# Reading a Nanobody Interface: Variants Against a DUF2093 Domain-Containing Protein

The target is a DUF2093 domain-containing protein from an Alphaproteobacteria bacterium.

Target sequence: MDEMFREAKLYYNLASFDVISPGTYVICSVTGLRVLLQDLKYWNAERQEPYANPKAMLQRHTDLMEQD

Starting nanobody, with both chains numbered sequentially as shown: QVQLQESGGGLVQAGGSLRLSCAASGNSISGYVMGWYRQAPGKEREFVAAINSSGSTDYADSVKGRFTISRDNAKNTVYLQMNSLKPEDTAVYYCASLDTGYWGQGTQVTVSS

A model of the two together, with the target as the first chain:
Amino acid sequence: MDEMFREAKLYYNLASFDVISPGTYVICSVTGLRVLLQDLKYWNAERQEPYANPKAMLQRHTDLMEQD
Amino acid sequence: QVQLQESGGGLVQAGGSLRLSCAASGNSISGYVMGWYRQAPGKEREFVAAINSSGSTDYADSVKGRFTISRDNAKNTVYLQMNSLKPEDTAVYYCASLDTGYWGQGTQVTVSS
């Protein structure tokens, strides 16, 4: 694994993720914050979206419903 | 569609404990991120705790060390063990599926001094 500070590319499964391209962090789809892979706990597999925290995850769903 | 029903709220003395349950029906929660939120009168709903599908947890700073979220996927249920309760914990507590945005109806917790 490349230990350089760079954005990883992940594939998100329901309960796990696979590393496609090595890196140390991903970008939260809602807040734009960097999330270290070791701290990554929240994502949506269908949308392939990582989230920084539970608030961001819930906000994403709220945003989708309001834009309809 | 998942339906969520909270239970276990009530009146308790400061320093006491309660265990909230969130029973899910209509669909399995085993792959979902589940959480607890609370809302006190005149305040915005606030995050309390979350548990992801692999069992990893997060807590609001105000409840760390006192509250424990857990899940029992075989029973399709999420729990919140609340210890060392304080009057400021008084609120309606809501269970949520963060993946889907569904909320329960809420259960009242009142902590008297």

Every structure and every binding effect described here is a computational prediction; no experimental measurement was used.

## 1. Thr100His

The first variant replaces Thr100, in CDR3 of the binder, with histidine. The substitution is predicted to be tolerated: the modelled interface is about as good as before, and the starting design remains the reference. Thr100 makes a hydrogen bond through its own backbone to His61 of the target. In the variant that bond is gone, and His100 only grazes target Leu14. Since losing the bond costs so little, it probably contributes modestly, although the contacts alone cannot prove this.

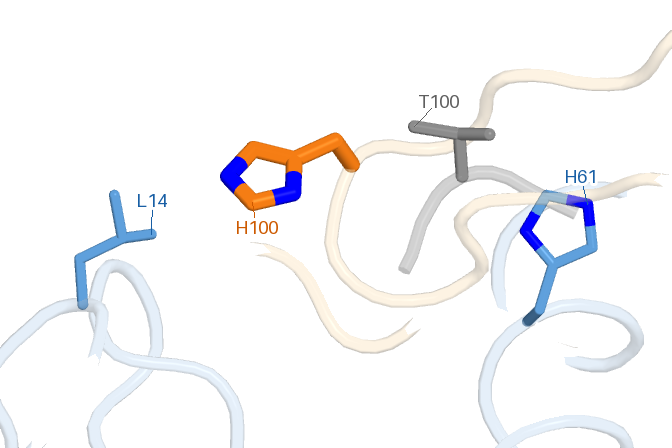
Close-up of Thr100His in the binder, with the old side chain in gray, the new one in orange, and target residues Leu14 and His61 in blue. Throughout, dashed lines are the polar contacts of just the one model drawn; the discussion ignores those that don't recur across predictions.

## 2. Asp58Val/Leu98Trp

This variant joins a CDR2 substitution, Asp58Val, to a CDR3 substitution, Leu98Trp. Together they are predicted to be severely damaging, and the reference is unchanged. In the reference, Asp58 forms a salt bridge with target Lys41 and both hydrogen-bonds to and packs against target Tyr42. Leu98 lies against Pro54 and Met57 of the target. The model does not place the variant reliably, so its new contacts cannot be read. A plausible factor is that valine can supply neither the charge nor the hydrogen bond of Asp58, but the pair does not show how much of the harm comes from Trp98.

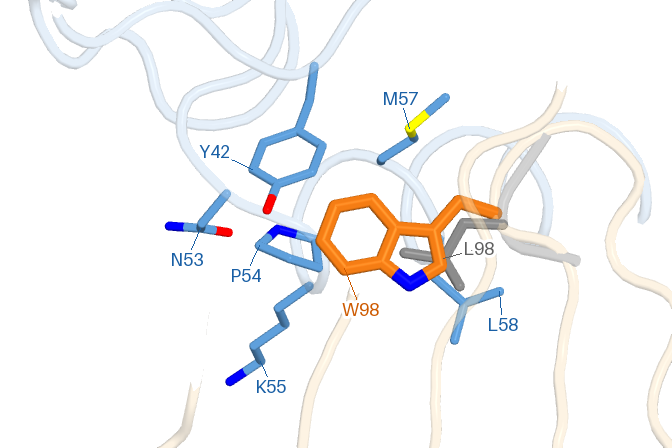
Close-up of Leu98Trp, laid onto the earlier design's pose, with target residues Tyr42, Asn53, Pro54, Lys55, Met57 and Leu58.

## 3. Asn52Asp

Here Asn52, in CDR2, becomes aspartate. The modelled interface deteriorates, and the substitution is not kept. The side chain of Asn52 hydrogen-bonds to the backbone of target Lys41. With aspartate, no dependable placement emerges, so the fate of that bond is unknown. The change is small in size but swaps a neutral amide for a negative charge, which suggests that the amide itself matters. Having a lysine nearby does not make an acid welcome at this position.

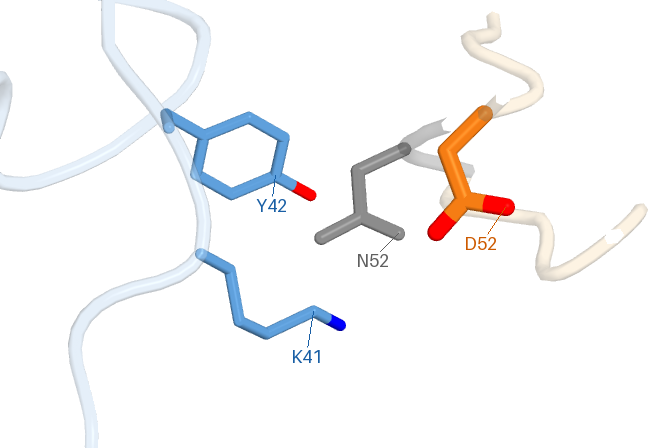
Close-up of Asn52Asp in the binder, with target residues Lys41 and Tyr42.

## 4. Ala50Leu/Asn52Gln

Two CDR2 positions change together: Ala50 to leucine and Asn52 to glutamine. This combination is predicted to weaken binding greatly, and the reference stays in place. Ala50 is a small residue resting on target Pro54, while Asn52 holds the backbone of Lys41 through its side chain. The variant's own contacts are too uncertain to interpret. Both new side chains are longer than the old ones, so crowding is a reasonable suspicion. Glutamine keeps the amide but carries it on a longer chain; whether that or Leu50 does more harm remains unresolved.

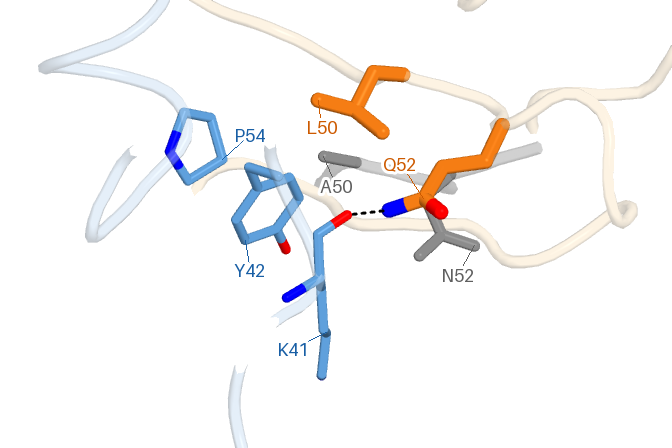
Close-up of Ala50Leu and Asn52Gln in the binder, with target residues Lys41, Tyr42 and Pro54.

## 5. Asp99Val/Gly101Phe

Two CDR3 residues are substituted, Asp99 by valine and Gly101 by phenylalanine. The modelled interface deteriorates, and neither change is carried forward. In the reference, Asp99 packs against target Met57, and Gly101 lightly touches target Leu58 and His61. No trustworthy arrangement is available for the variant. Exchanging glycine for a large aromatic residue may crowd a tight spot, but valine also removes a charge next door, and the two effects cannot be separated.

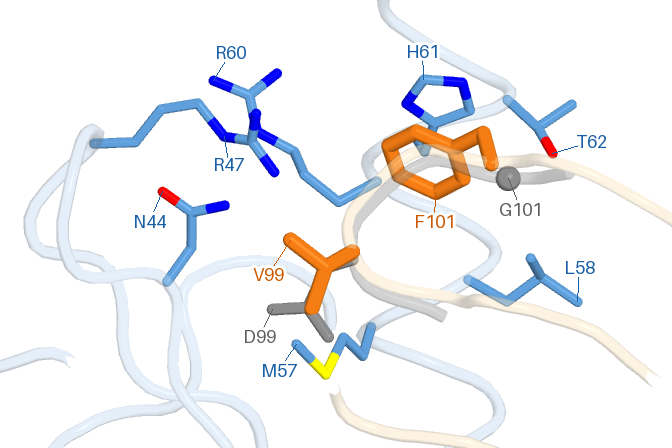
Close-up of Gly101Phe and Asp99Val, laid onto the earlier design's pose, with target residues Asn44, Arg47, Met57, Leu58, Arg60, His61 and Thr62.

## 6. Val33Ile/Leu98Lys

Val33, in CDR1, becomes isoleucine while Leu98, in CDR3, becomes lysine. The pair is predicted to be strongly damaging, so the reference is retained. Val33 packs on target Tyr42 and Met57; Leu98 covers Pro54 and Met57. The variant's placement is too unclear to show what replaces these contacts. Putting a charged lysine against a largely hydrophobic patch is the likelier problem, since Val33Ile adds only a little bulk, but this variant does not test either substitution alone.

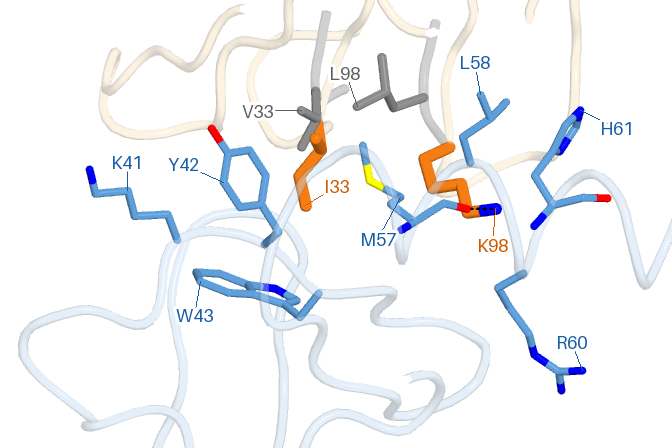
Close-up of Leu98Lys and Val33Ile in the binder, with target residues Lys41, Tyr42, Trp43, Met57, Leu58, Arg60 and His61.

## 7. Ser54Met

In this variant Ser54, in CDR2, is replaced by methionine. The substitution is predicted to be advantageous, and the design carrying Met54 becomes the reference. Ser54 only skims target Ala15; Met54 lightly touches both Ala15 and Trp43. In CDR3, Leu98 and Asp99 each gain a backbone hydrogen bond to target His61. A longer, nonpolar side chain plausibly suits the neighborhood of Ala15 and Trp43, though its direct contacts are slight and do not fully explain the gain.

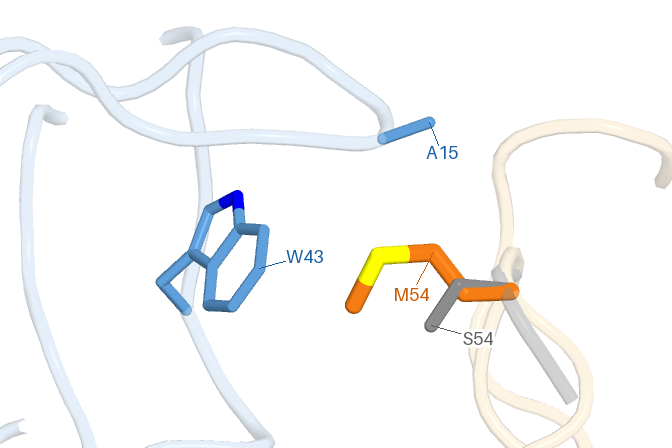
Close-up of Ser54Met in the binder, with target residues Ala15 and Trp43.

## 8. Asp99Met

Asp99, in CDR3, now becomes methionine by itself. The modelled interface deteriorates, and Asp99 is kept. Both residues pack on target Met57, so that contact survives. What disappears is the backbone hydrogen bond from position 99 to target His61. The result suggests that greasy contact with Met57 is not enough here, and that aspartate may help the loop adopt a shape that lets its backbone reach the target.

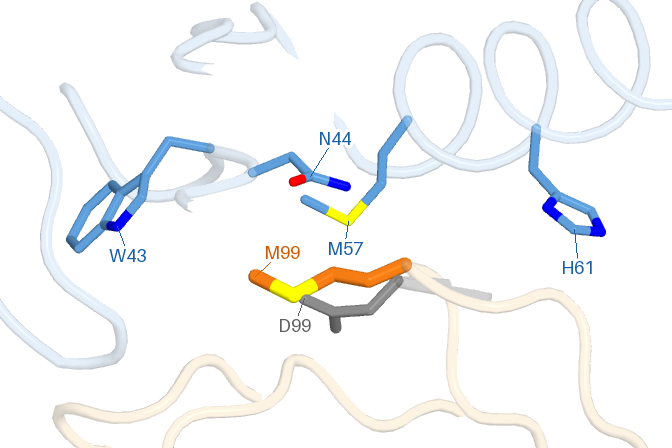
Close-up of Asp99Met in the binder, with target residues Trp43, Asn44, Met57 and His61.

## 9. Ser56Glu/Gly101His

This variant combines Ser56Glu in CDR2 with Gly101His in CDR3. It is predicted to weaken binding, and the reference does not change. Glu56 packs on target Lys41, as Ser56 does, with no salt bridge modelled. His101 gains a hydrogen bond to target His61 and packs on His61 and Met65, where Gly101 makes only light contact. Meanwhile, Leu98 and Asp99 lose their backbone hydrogen bonds to His61. The new histidine contacts may come at the expense of those bonds, although the contribution of Glu56 is not isolated.

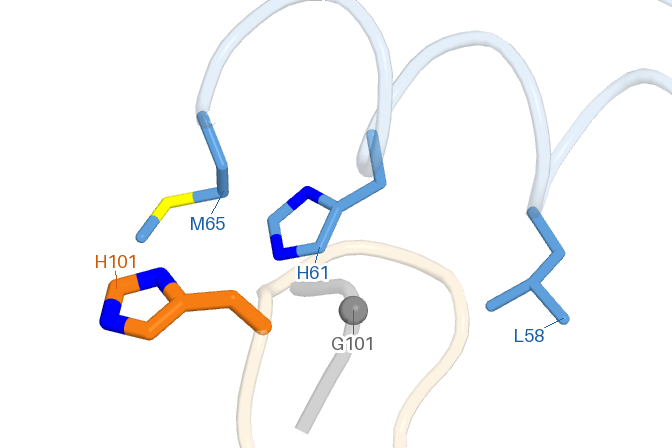
Close-up of Gly101His in the binder, with target residues Leu58, His61 and Met65.

## 10. Ser56Tyr/Leu98Phe

Ser56, in CDR2, becomes tyrosine, and Leu98, in CDR3, becomes phenylalanine. The modelled interface improves, and both substitutions enter the reference. Tyr56 still packs on target Lys41. Phe98 keeps Leu98's contacts with Pro54 and Met57 and adds Leu58, but loses the backbone hydrogen bond to His61. Elsewhere, Asn52 now packs on Tyr42 and Asp58 on Pro54, while Ser53 leaves Ala15 and Asp58 gives up its salt bridge with Lys41. Broader aromatic surfaces may outweigh these losses; the share owed to each substitution is unknown.

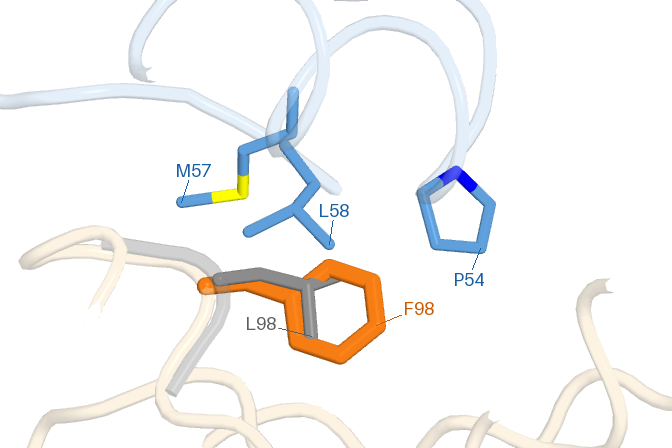
Close-up of Leu98Phe in the binder, with target residues Pro54, Met57 and Leu58.

## 11. Tyr32Trp/Thr100Ser

Tyr32, in CDR1, becomes tryptophan, and Thr100, in CDR3, becomes serine. The pair is predicted to be severely damaging and is set aside. Tyr32 packs on target Leu14, whereas Trp32 finds no stable partner on the target. Ser100 preserves the backbone hydrogen bond to His61. Asp58 regains its salt bridge with Lys41, but Phe98 loses Leu58 and Asp99 loses a backbone hydrogen bond to Asn44. The larger tryptophan probably fits poorly beside Leu14, a reading the paired design leaves unproven.

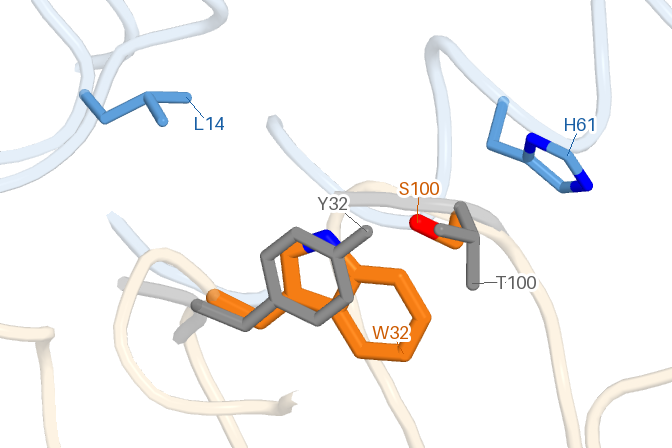
Close-up of Thr100Ser and Tyr32Trp in the binder, with target residues Leu14 and His61.

## 12. Phe98Leu/Gly101Arg

In CDR3, Phe98 returns to leucine and Gly101 becomes arginine. Binding is predicted to weaken greatly, leaving the reference as it was. Leu98 retains Pro54 and Met57 and recovers a backbone hydrogen bond to His61, but no longer reaches Leu58. Arg101 packs on target Met65. Ser53 again meets Ala15, and Asp58 again pairs with Lys41. These regained contacts evidently do not compensate. A smaller side chain at 98 and a bulky charge at 101 are both plausible causes.

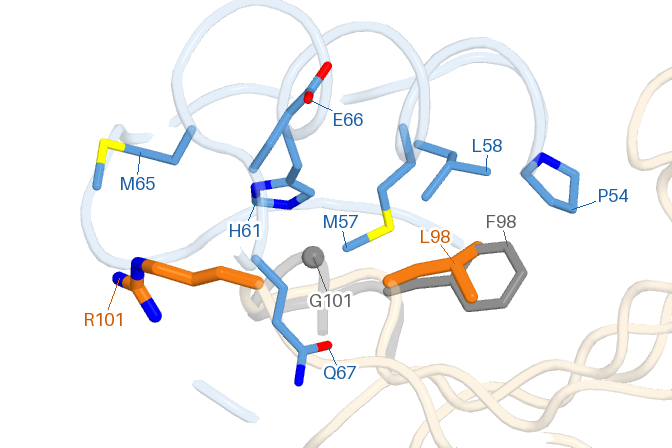
Close-up of Phe98Leu and Gly101Arg in the binder, with target residues Pro54, Met57, Leu58, His61, Met65, Glu66 and Gln67.

## 13. Val33Leu/Asn52Asp

This variant places leucine at position 33 in CDR1 and aspartate at position 52 in CDR2. The two together are predicted to be strongly damaging, and the reference stands. Val33 packs on target Tyr42 and Met57; Asn52 hydrogen-bonds to the backbone of Lys41 and packs on Tyr42. The model gives no firm position for the replacements. Losing the neutral amide of Asn52 is again a likely contributor, while the effect of Leu33 remains hidden within the pair.

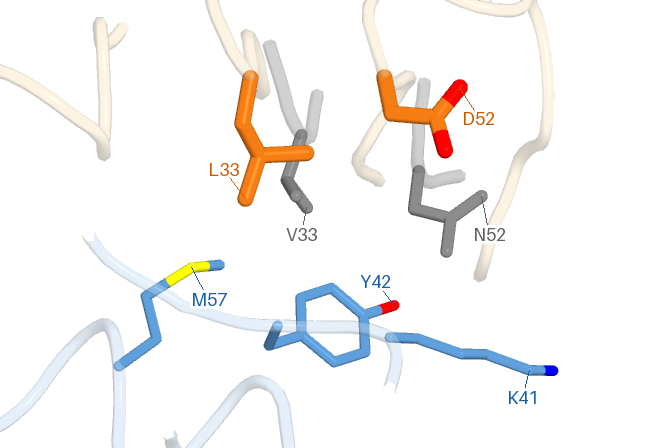
Close-up of Val33Leu and Asn52Asp in the binder, with target residues Lys41, Tyr42 and Met57.

## 14. Asp99Ser

Asp99, in CDR3, is replaced by serine. The modelled interface deteriorates, so the aspartate remains. Asp99 makes backbone hydrogen bonds to target Asn44 and His61 and packs on Met57; Ser99 merely brushes Asn44 and Met57. Tyr32 also loses Leu14, and Phe98 loses Leu58, while Ser53 gains Ala15. Polarity alone therefore seems insufficient at position 99: the backbone bonds appear to depend on having aspartate there.

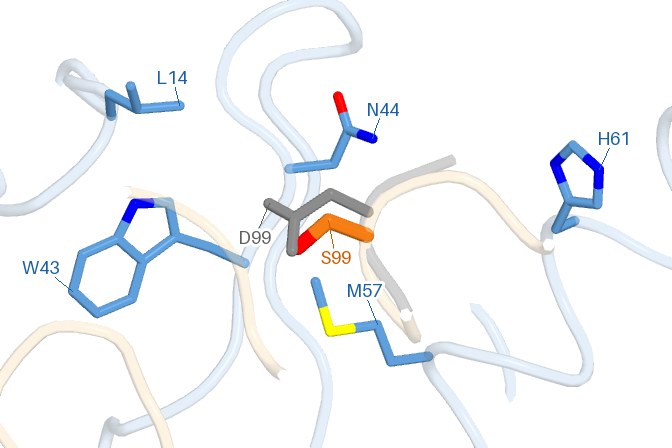
Close-up of Asp99Ser in the binder, with target residues Leu14, Trp43, Asn44, Met57 and His61.

## 15. Asn52Leu

Asn52, in CDR2, becomes leucine. This single substitution is predicted to be severely damaging, and Asn52 is retained. The original side chain hydrogen-bonds to the backbone of target Lys41 and packs on Tyr42. The leucine variant has no reliably modelled contacts, but its side chain cannot form a hydrogen bond. That loss is the simplest explanation, and it suggests that nonpolar contact with Tyr42 cannot stand in for the amide.

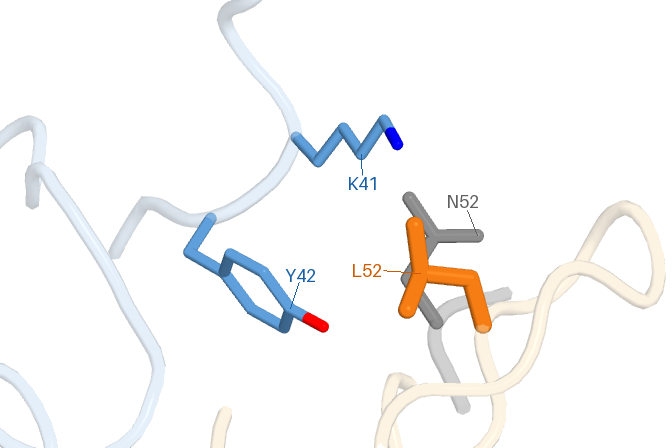
Close-up of Asn52Leu in the binder, with target residues Lys41 and Tyr42.

## 16. Gly31Leu/Ser97Phe

Gly31, in CDR1, becomes leucine, and Ser97, at the start of CDR3, becomes phenylalanine. The combination is predicted to strengthen binding, and it becomes the reference. Gly31 barely meets target Leu14, whereas Leu31 packs on both Leu14 and Ala15. Phe97 has no lasting contact with the target, and framework Trp103 loses its packing on Leu58. The added nonpolar contact at Leu31 is the clearest visible gain, but Phe97 could still act indirectly, so the credit stays shared.

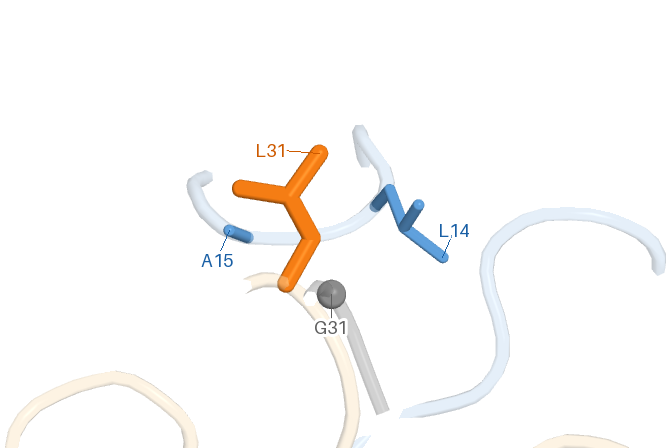
Close-up of Gly31Leu in the binder, with target residues Leu14 and Ala15.

## The final design

The last reference is the best design overall. It carries Gly31Leu, Ser54Met, Ser56Tyr, Ser97Phe and Leu98Phe, and its modelled interface is far better than that of the starting nanobody, with moderate confidence in the predicted contacts.

Final nanobody sequence: QVQLQESGGGLVQAGGSLRLSCAASGNSISLYVMGWYRQAPGKEREFVAAINSMGYTDYADSVKGRFTISRDNAKNTVYLQMNSLKPEDTAVYYCAFFDTGYWGQGTQVTVSS

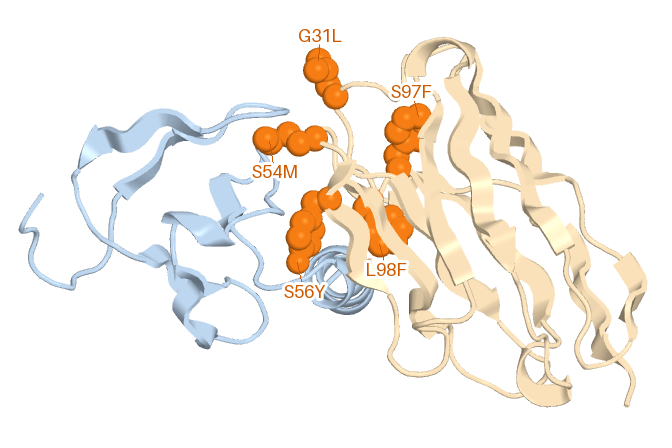
The whole final complex, with the target in pale blue, the binder in pale orange, and the side chains that differ from the start as orange spheres.

## What this target wants from a binder

The predictions favor a nonpolar CDR3 residue at the center, over target Pro54, Met57 and Leu58. Phenylalanine at position 98 is the best choice seen, in combination with Tyr56. Lysine, tryptophan and a return to leucine all appear in damaging pairs, so caution is warranted, but none is condemned alone.

The firmest lessons concern two polar residues. Asn52 should stay: aspartate and leucine each do harm alone, and glutamine does so in a pair. Its side chain holds the backbone of target Lys41. Asp99 should also stay, since methionine and serine are each unfavorable alone. Its value seems tied to backbone hydrogen bonds as well as to packing on Met57.

Around the rim, the predictions favor nonpolar reach toward target Leu14, Ala15 and Trp43. Met54 helps by itself, and Leu31 contributes visible packing within a favorable pair. Tyr32 is best kept beside Leu14, and Tyr56 is a reasonable partner for Lys41, though neither choice has been tested in isolation.

Small residues deserve respect where space may be limited. Keeping Val33, Ala50 and Gly101 is the cautious course, because every larger replacement tried there belongs to an unfavorable pair. Asp58 is also worth keeping for its contacts with Tyr42, even though its salt bridge with Lys41 is absent from the best design. Position 100 looks more permissive: histidine there changes little. Overall, the predictions favor nonpolar surface over the hydrophobic patch, with Asn52 and Asp99 preserved, and advise against adding charge or bulk without checking what neighboring contacts are lost.